Target sequence, a nucleotide-binding universal stress UspA family protein from Helcobacillus massiliensis: MAVVAAYAPGEQGDAALRAAVREAHQRQSDLVIISHAYHHPDHGLTHAERAEATRALHRIAAGFSPEIRRYLESLELVIDESSDINVGDRLNEIAERRGAELLIVGLRRKSLTGKLNLGQAVRKLILGAPCPVLVVKPDEVSAA

Starting nanobody (VHH) sequence: EVQLVESGGGLVQAGGSLRLSCVASGISTTMKWAAWYRQPPGNERDWVATILKSDPFYADSVKGRFTVSRDNAKNTLYLQMNSLEPEDTATYYCWDVLDAIWGQGTLVTVSS

Predicted structure:
């Protein structure tokens, strides 16, 4: 059984990764991180997108205790390089193949309205998920 | 508990090659999640390459020229650097997910 997180660059992606690490450790489950990297028909995937997930993982790992870091030794990173624009369906397919017991995704706030940005991909992911979905908000700008 | 020691740096002319080694002490690490970073003079430490389980990942600036590999029997991580350029000049550091502290690194200087 695995906790699976869909990573996207940004504050919401880091929040999703941190939540995934905590959930997987608490459950003593496998941890799988999926980064979707859209590849352009003319020149393929840039290495910047692959590198971003790796950098985020290194940053997040540094913030955890030695016990949790030892747990992370067997973390799996999946780079989805498909050209399919149905990213949410693709993420659900990967999560199912990995035996996900929990799927974690972050939401981005729209800066102008403050509304949560569910997005087409996240909507499809939630509706088609093979397991419960934990939706993580970016770090709250708390009133305090 | 886990100590990483980098070696293999030196002075090399542009177009040359070097192989860096990182030896892990501490029998608890398998180097399943390990990486190379570099710090050019006067700049921040920057990611170079990662090996995660068995899959290698590279920064754009080194893809096709650098190869990361692991020898589990020797508990050693390698970075093969080919077609070196002056901009590759940096102190190179090894990283493992269990290691919280950066080592001394190994200096690579590429002259034009």
């Amino acid at each position: 059984m695995a906790v699976v997180a869909a990573y996207a660059p940004g504050e919401q992606g880091d929040a999703a990764l941190r939540a995934a690490v905590r959930e997987a450790h608490q459950r003593q489950s496998d941890l799988v991180i999926i980064s979707h990297a859209y590849h352009h028909p003319d020149h393929g995937l840039t290495h910047a997108e692959r590198a971003e997930a790796t950098r985020a993982l290194h940053r997040i790992a540094a913030g955890f205790s030695p016990e949790i870091r030892r747990y992370l030794e067997s973390l799996e990173l999946v780079i989805d390089e498909s050209s399919d624009i149905n990213v949410g369906d693709r993420l659900n397919e990967i999560a199912e193949r990995r035996g996900a017991e929990l799927l974690i995704v972050g939401l981005r706030r729209k800066s102008l309205t403050g509304k949560l940005n569910l997005g087409q991909a996240v909507r499809k992911l939630i509706l088609g998920a093979p397991c419960p979905v934990l939706v993580v908000k970016p770090d709250e700008v708390s009133a305090a | 508990e886990v100590q990483l020691v980098e070696s293999g740096g030196g002075l090399v002319q542009a177009g040359g090659s070097l192989r860096l080694s990182c030896v892990a002490s501490g029998i608890s690490t398998t180097m399943k999640w390990a990486a190379w970073y570099r710090q050019p003079p006067g700049n921040e430490r920057d990611w170079v390459a990662t090996i995660l389980k068995s899959d290698p990942f590279y920064a754009d600036s080194v893809k096709g020229r650098f190869t990361v590999s692991r020898d589990n029997a020797k508990n050693t991580l390698y970075l093969q650097m080919n077609s070196l350029e002056p901009e590759d000049t940096a102190t190179y550091y090894c990283w493992d997910v269990l290691d919280a502290i950066w080592g001394q690194g190994t200096l690579v200087t590429v002259s034009s």

The site comprises helical target residues from Arg50 to Ala62 and from Pro66 to Ser74, with adjoining loops and the strand residues Leu77 and Ile79. In the starting design, the binder's Trp33, Tyr37, Thr50 and Trp95 surround target His58. Its CDR2 meets the strand, while CDR3 reaches target Arg70 and Glu73. Numbering is sequential along each chain and follows no antibody scheme. All structures and binding outcomes are computed, not measured.

## Candidate 1: L98R

Binder Leu98, in CDR3, packs against target Arg70 and Glu73. By the model's reckoning, L98R binds about as well as the starting design, which remains the current lead. The pose shifts, and Arg98 forms a salt bridge with Glu73 and a backbone hydrogen bond to Arg69. It also lies near Arg70, so repulsion may offset the attraction.

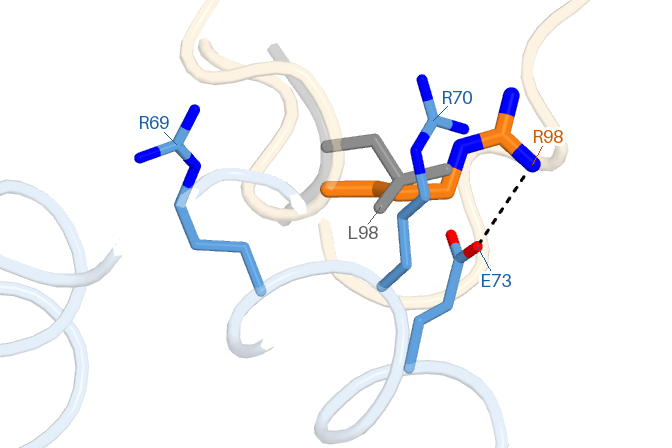
L98R beside target Arg69, Arg70 and Glu73, with the old side chain in gray, the new one in orange and target residues in blue. In every panel, a dashed line is a polar contact in that particular model; the text goes by what most predictions agree on, which may be fewer bonds.

## Candidate 2: V97F/A100V

In CDR3, Val97 only grazes target Ala61, Arg69, Leu72 and Glu73, and Ala100 grazes Arg69. Predicted affinity is far higher for V97F/A100V, which becomes the current lead. In a shifted pose, Phe97 packs against Ala61, Arg69 and Leu72 and makes a backbone hydrogen bond to Arg69, while Val100 rests on Ala61, Ala62 and Arg69. The larger nonpolar side chains probably fill space between the helices, although their contributions cannot be separated.

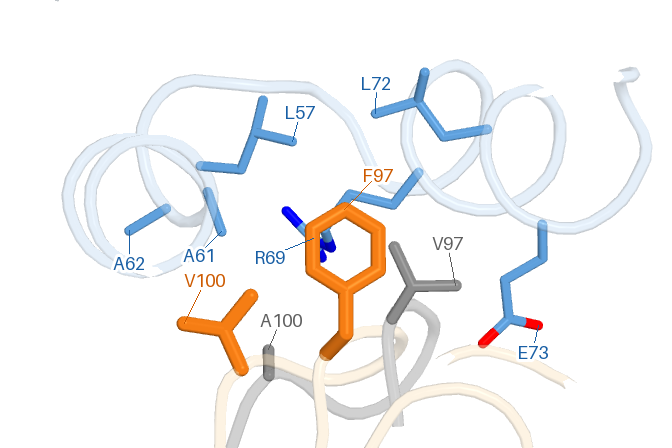
V97F/A100V with target Ala61, Ala62, Arg69 and Leu72.

## Candidate 3: W33Q/F97M

Binder Trp33, in CDR1, packs against target Leu57, His58 and Leu77 and hydrogen-bonds to His58. Phe97 covers Ala61, Arg69 and Leu72. W33Q/F97M is expected to lose much of the current lead's affinity and is dropped. The model cannot place this variant reliably. Replacing both aromatic rings with flexible chains plausibly removes important packing, but neither mutation can be singled out.

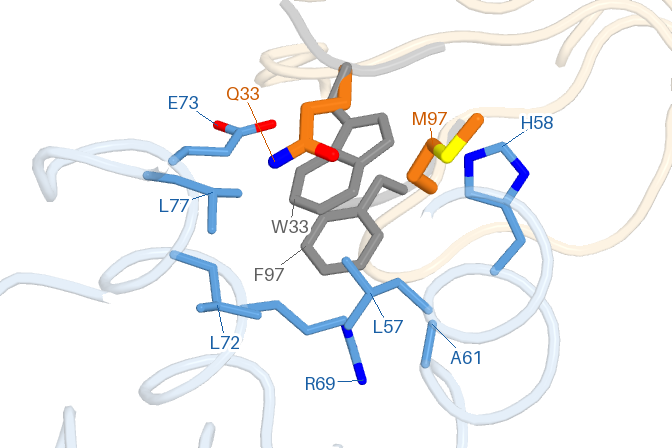
W33Q/F97M laid onto the earlier design's pose, near target Leu57, His58, Ala61 and Arg69.

## Candidate 4: D99L

Binder Asp99, in CDR3, makes only marginal contact with target Arg69. The computed effect of D99L on binding is favorable, and the current lead becomes V97F/D99L/A100V. Leu99 is just as peripheral, and a hydrogen bond from binder Thr30 to target Glu73 disappears. The contacts do not explain the gain.

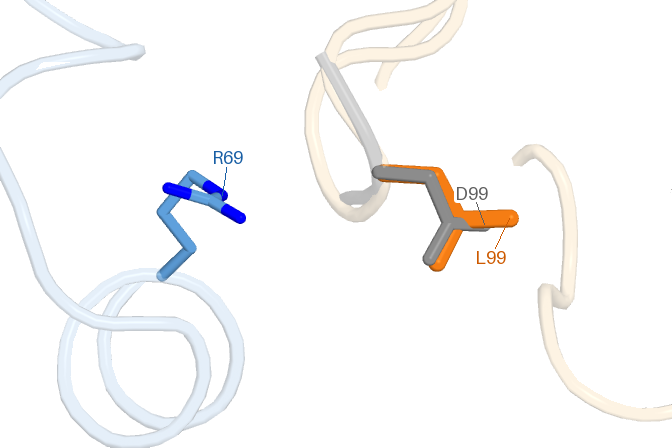
D99L beside target Arg69.

## Candidate 5: L52F

Binder Leu52, in CDR2, rests on Leu77 of the target strand. The model rates L52F a far weaker binder than the current lead, and it is rejected. Phe52 still meets Leu77, but neighboring binder Lys53 loses its packing on Glu73 and its hydrogen bond to the Leu72 backbone. The ring may be too bulky for CDR2 to sit closely here.

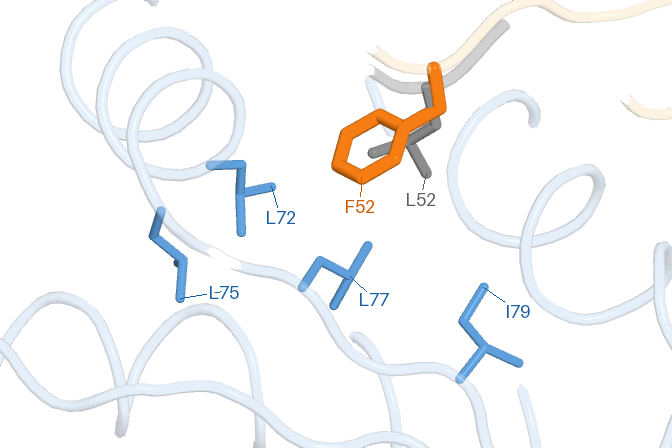
L52F with target Leu72, Leu75, Leu77 and Ile79.

## Candidate 6: V100W

Binder Val100 lies against target Ala61, Ala62 and Arg69. Predicted affinity is far lower with V100W, so valine stays. No reliable pose emerges. An indole is probably too large for a position that sits close to the helix surface.

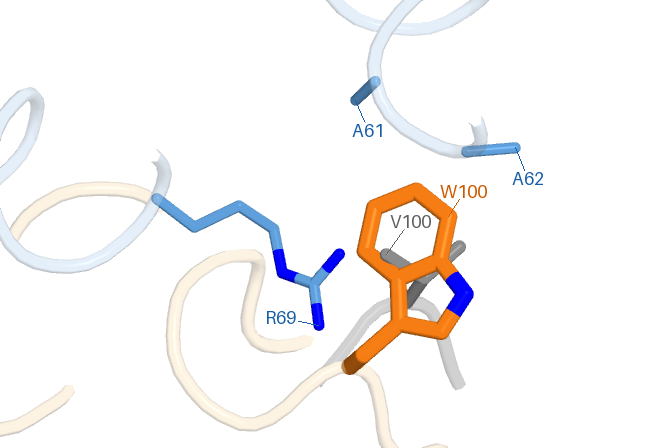
V100W near target Ala61, Ala62 and Arg69.

## Candidate 7: L52I

This mutation again replaces binder Leu52, which packs against target Leu77. L52I is expected to roughly match the affinity of the current lead, which is retained. Ile52 preserves the Leu77 contact, suggesting that an aliphatic side chain of this size suffices. Binder Lys53 loses its hydrogen bond to the Leu72 backbone here too, so that loss alone is unlikely to explain the L52F result.

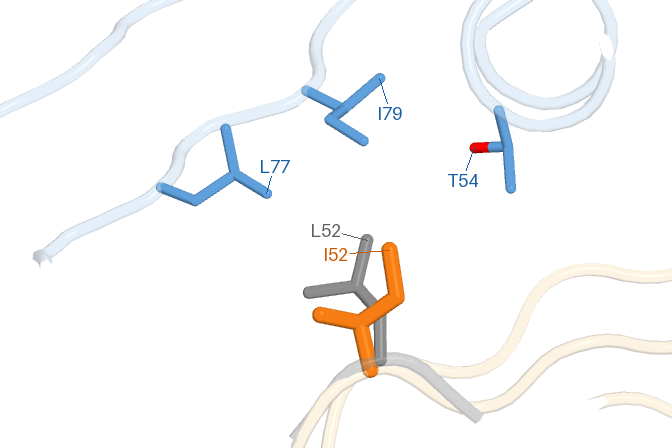
L52I with target Thr54, Leu77 and Ile79.

## Candidate 8: W33Y

In the current lead, binder Trp33 spans target Leu57, His58, Leu72 and Leu77 and hydrogen-bonds to His58. The modelled effect of W33Y on binding is strongly detrimental, and tryptophan stays. Tyr33 keeps the packing on Leu57 and His58, but its hydrogen bond goes to the Thr54 backbone, and it no longer reaches Leu72 or Leu77. Binder Lys53 also loses its contacts with Leu72 and Glu73. The smaller ring apparently cannot bridge the helices and the strand.

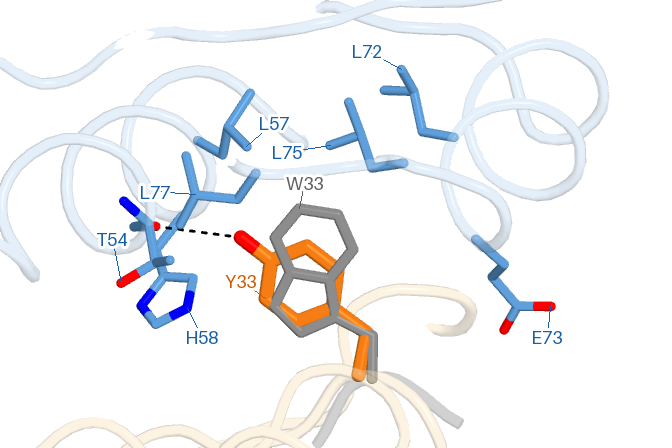
W33Y with target Thr54, Leu57, His58, Leu72 and Leu77.

## Candidate 9: F57Y

Binder Phe57, in CDR2, packs against target Arg50 in the current lead. F57Y binds far more weakly by the model's estimate and is not kept. Tyr57 leaves Arg50 and only brushes His47, Ala51 and Leu77. The added hydroxyl finds no evident hydrogen-bond partner and may displace the ring.

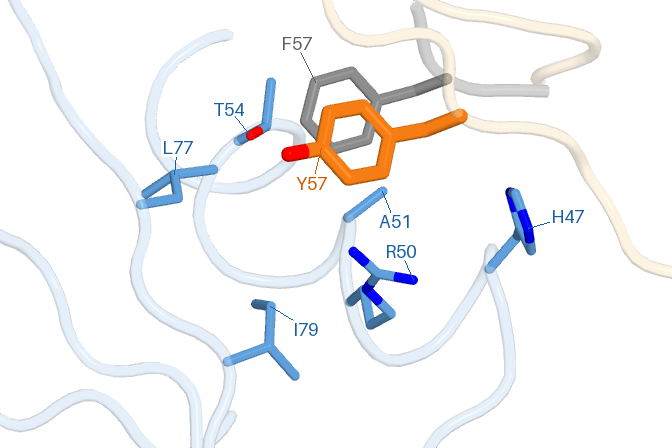
F57Y with target His47, Arg50, Ala51 and Leu77.

## Candidate 10: L98R

L98R is now made on the current lead, where binder Leu98 packs against target Arg69 and Arg70 and makes a backbone hydrogen bond to Arg69. Predicted affinity is far lower, and leucine stays. Arg98 again pairs with Glu73 and lies near the like-charged Arg70, but the packing on Arg69 is lost, as is that of binder Lys53 on Glu73. The remodelled CDR3 may give leucine more to contribute, which would explain why a previously neutral mutation is now costly.

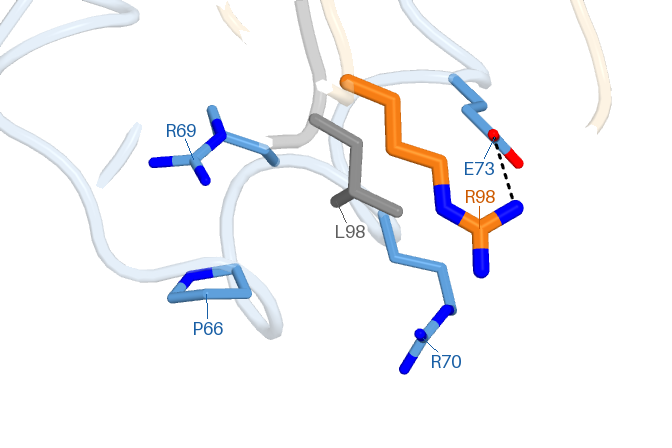
L98R with target Pro66, Arg69, Arg70 and Glu73.

## Candidate 11: F97Y/L99K

Binder Phe97 sits against target Ala61, Arg69 and Leu72, while Leu99 scarcely reaches Arg69. F97Y/L99K is predicted to lose substantial affinity and is discarded. Its pose is too uncertain to assign contacts. A hydroxyl in a largely nonpolar spot, a positive charge near Arg69, or both could be responsible.

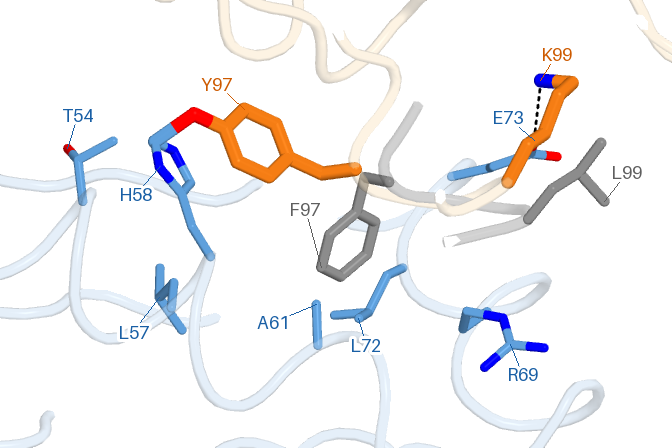
F97Y/L99K near target Ala61, Arg69 and Leu72.

## Candidate 12: W33A

W33A removes the binder indole that hydrogen-bonds to target His58 and packs against it, Leu57, Leu72 and Leu77. The computed effect on binding is strongly unfavorable, leaving the current lead unchanged. Ala33 touches only Glu73, and binder Lys53 loses its hydrogen bonds to the Leu72 and Glu73 backbone. As with tyrosine, the smaller side chain probably leaves this hydrophobic surface poorly covered.

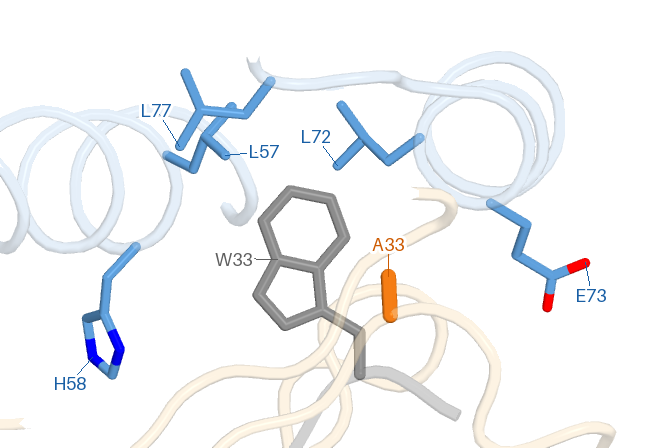
W33A with target Leu57, His58, Leu72, Glu73 and Leu77.

## Candidate 13: F97W

Binder Phe97 packs against target Ala61, Arg69 and Leu72, with a backbone hydrogen bond to Arg69. By the model's reckoning, F97W is about as good a binder as the current lead, so phenylalanine stays. Trp97 keeps these contacts, extends to Leu57 and Phe64, and adds a hydrogen bond to the Arg69 backbone. There appears to be room for a larger ring, but the extra contacts bring no clear predicted benefit.

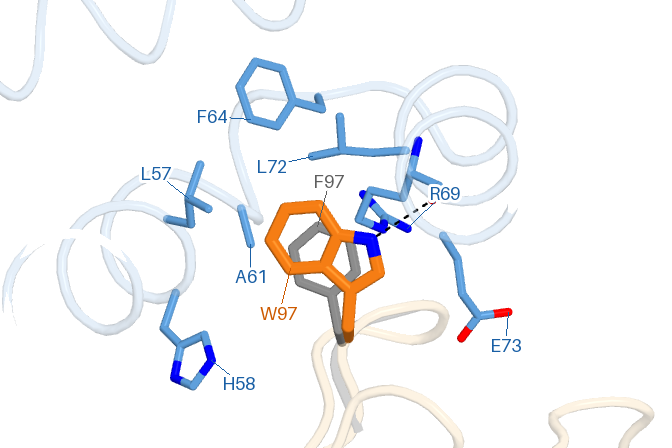
F97W with target Leu57, Ala61, Phe64, Arg69 and Leu72.

## Candidate 14: L98P

Binder Leu98 lies along target Arg69 and Arg70, its backbone hydrogen-bonded to Arg69. Predicted affinity is far lower for L98P, which is rejected. Pro98 keeps that bond but packs against Glu73 instead, and binder Phe97 loses its own backbone bond to Arg69. Proline may distort the loop and, like arginine, fails to reproduce leucine's packing on Arg69.

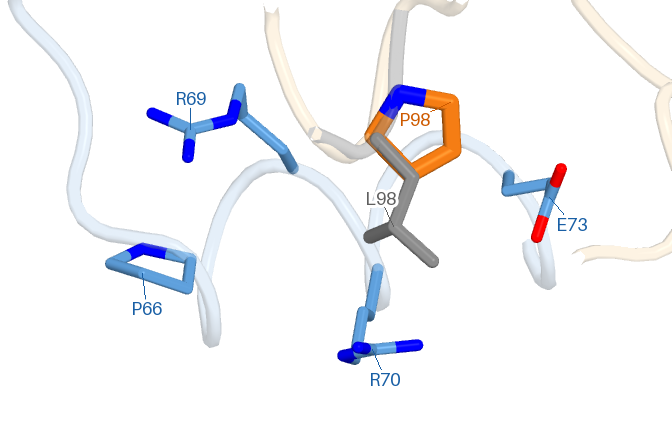
L98P with target Pro66, Arg69, Arg70 and Glu73.

## Candidate 15: A35V

Binder Ala35, in CDR1, is in slight contact with target His58. A35V is expected to lose affinity and is not kept. Val35 makes no consistent target contact. Binder Tyr37 and Trp102 gain packing on His58, but Trp33 loses both its packing and its hydrogen bond there. The branched side chain probably disturbs the arrangement around this histidine.

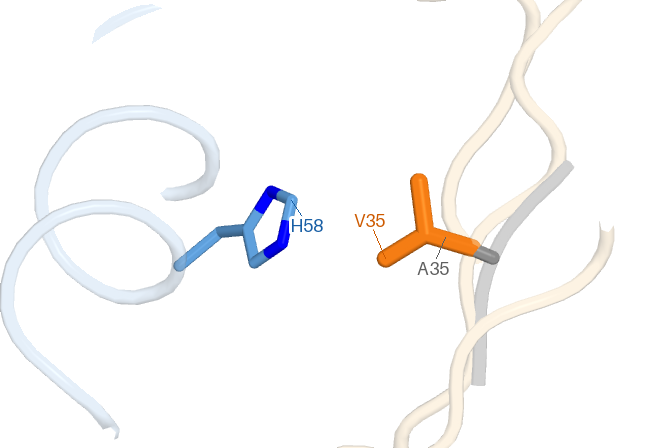
A35V beside target His58.

## The final design

The best design is V97F/D99L/A100V, from candidate 4. It has a confidently modelled interface and is predicted to bind far more strongly than the starting nanobody.

Final sequence: EVQLVESGGGLVQAGGSLRLSCVASGISTTMKWAAWYRQPPGNERDWVATILKSDPFYADSVKGRFTVSRDNAKNTLYLQMNSLEPEDTATYYCWDFLLVIWGQGTLVTVSS

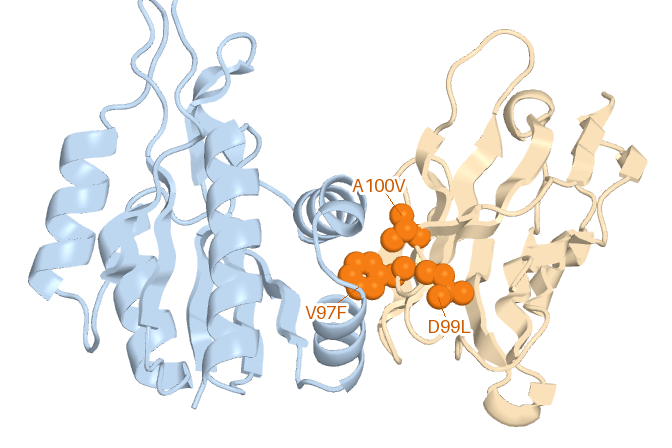
The whole final complex, with the target in pale blue, the binder in pale orange and the side chains that differ from the start as orange spheres.

The predictions favor tryptophan at binder position 33, where it hydrogen-bonds to target His58 and covers the surrounding leucines. Binder Tyr37, Thr50 and Trp95 also contact His58, and Lys53 hydrogen-bonds to the target backbone, although none is tested by mutation. In CDR3, the favored arrangement is phenylalanine or tryptophan at 97 with a compact valine at 100, covering target Ala61 and Arg69, and leucine at 98 along Arg69 and Arg70. Leucine is preferred to aspartate at 99 for reasons that remain unclear. In CDR2, position 52 suits leucine or isoleucine against target Leu77, and position 57 suits phenylalanine.

The predictions argue against shrinking Trp33, enlarging Ala35, adding a hydroxyl to Phe57, or placing phenylalanine at 52, proline at 98 or tryptophan at 100. They also disfavor arginine at 98 once CDR3 is well packed, despite its salt bridge. Overall, they favor nonpolar side chains closely matched in size to the space available on the target.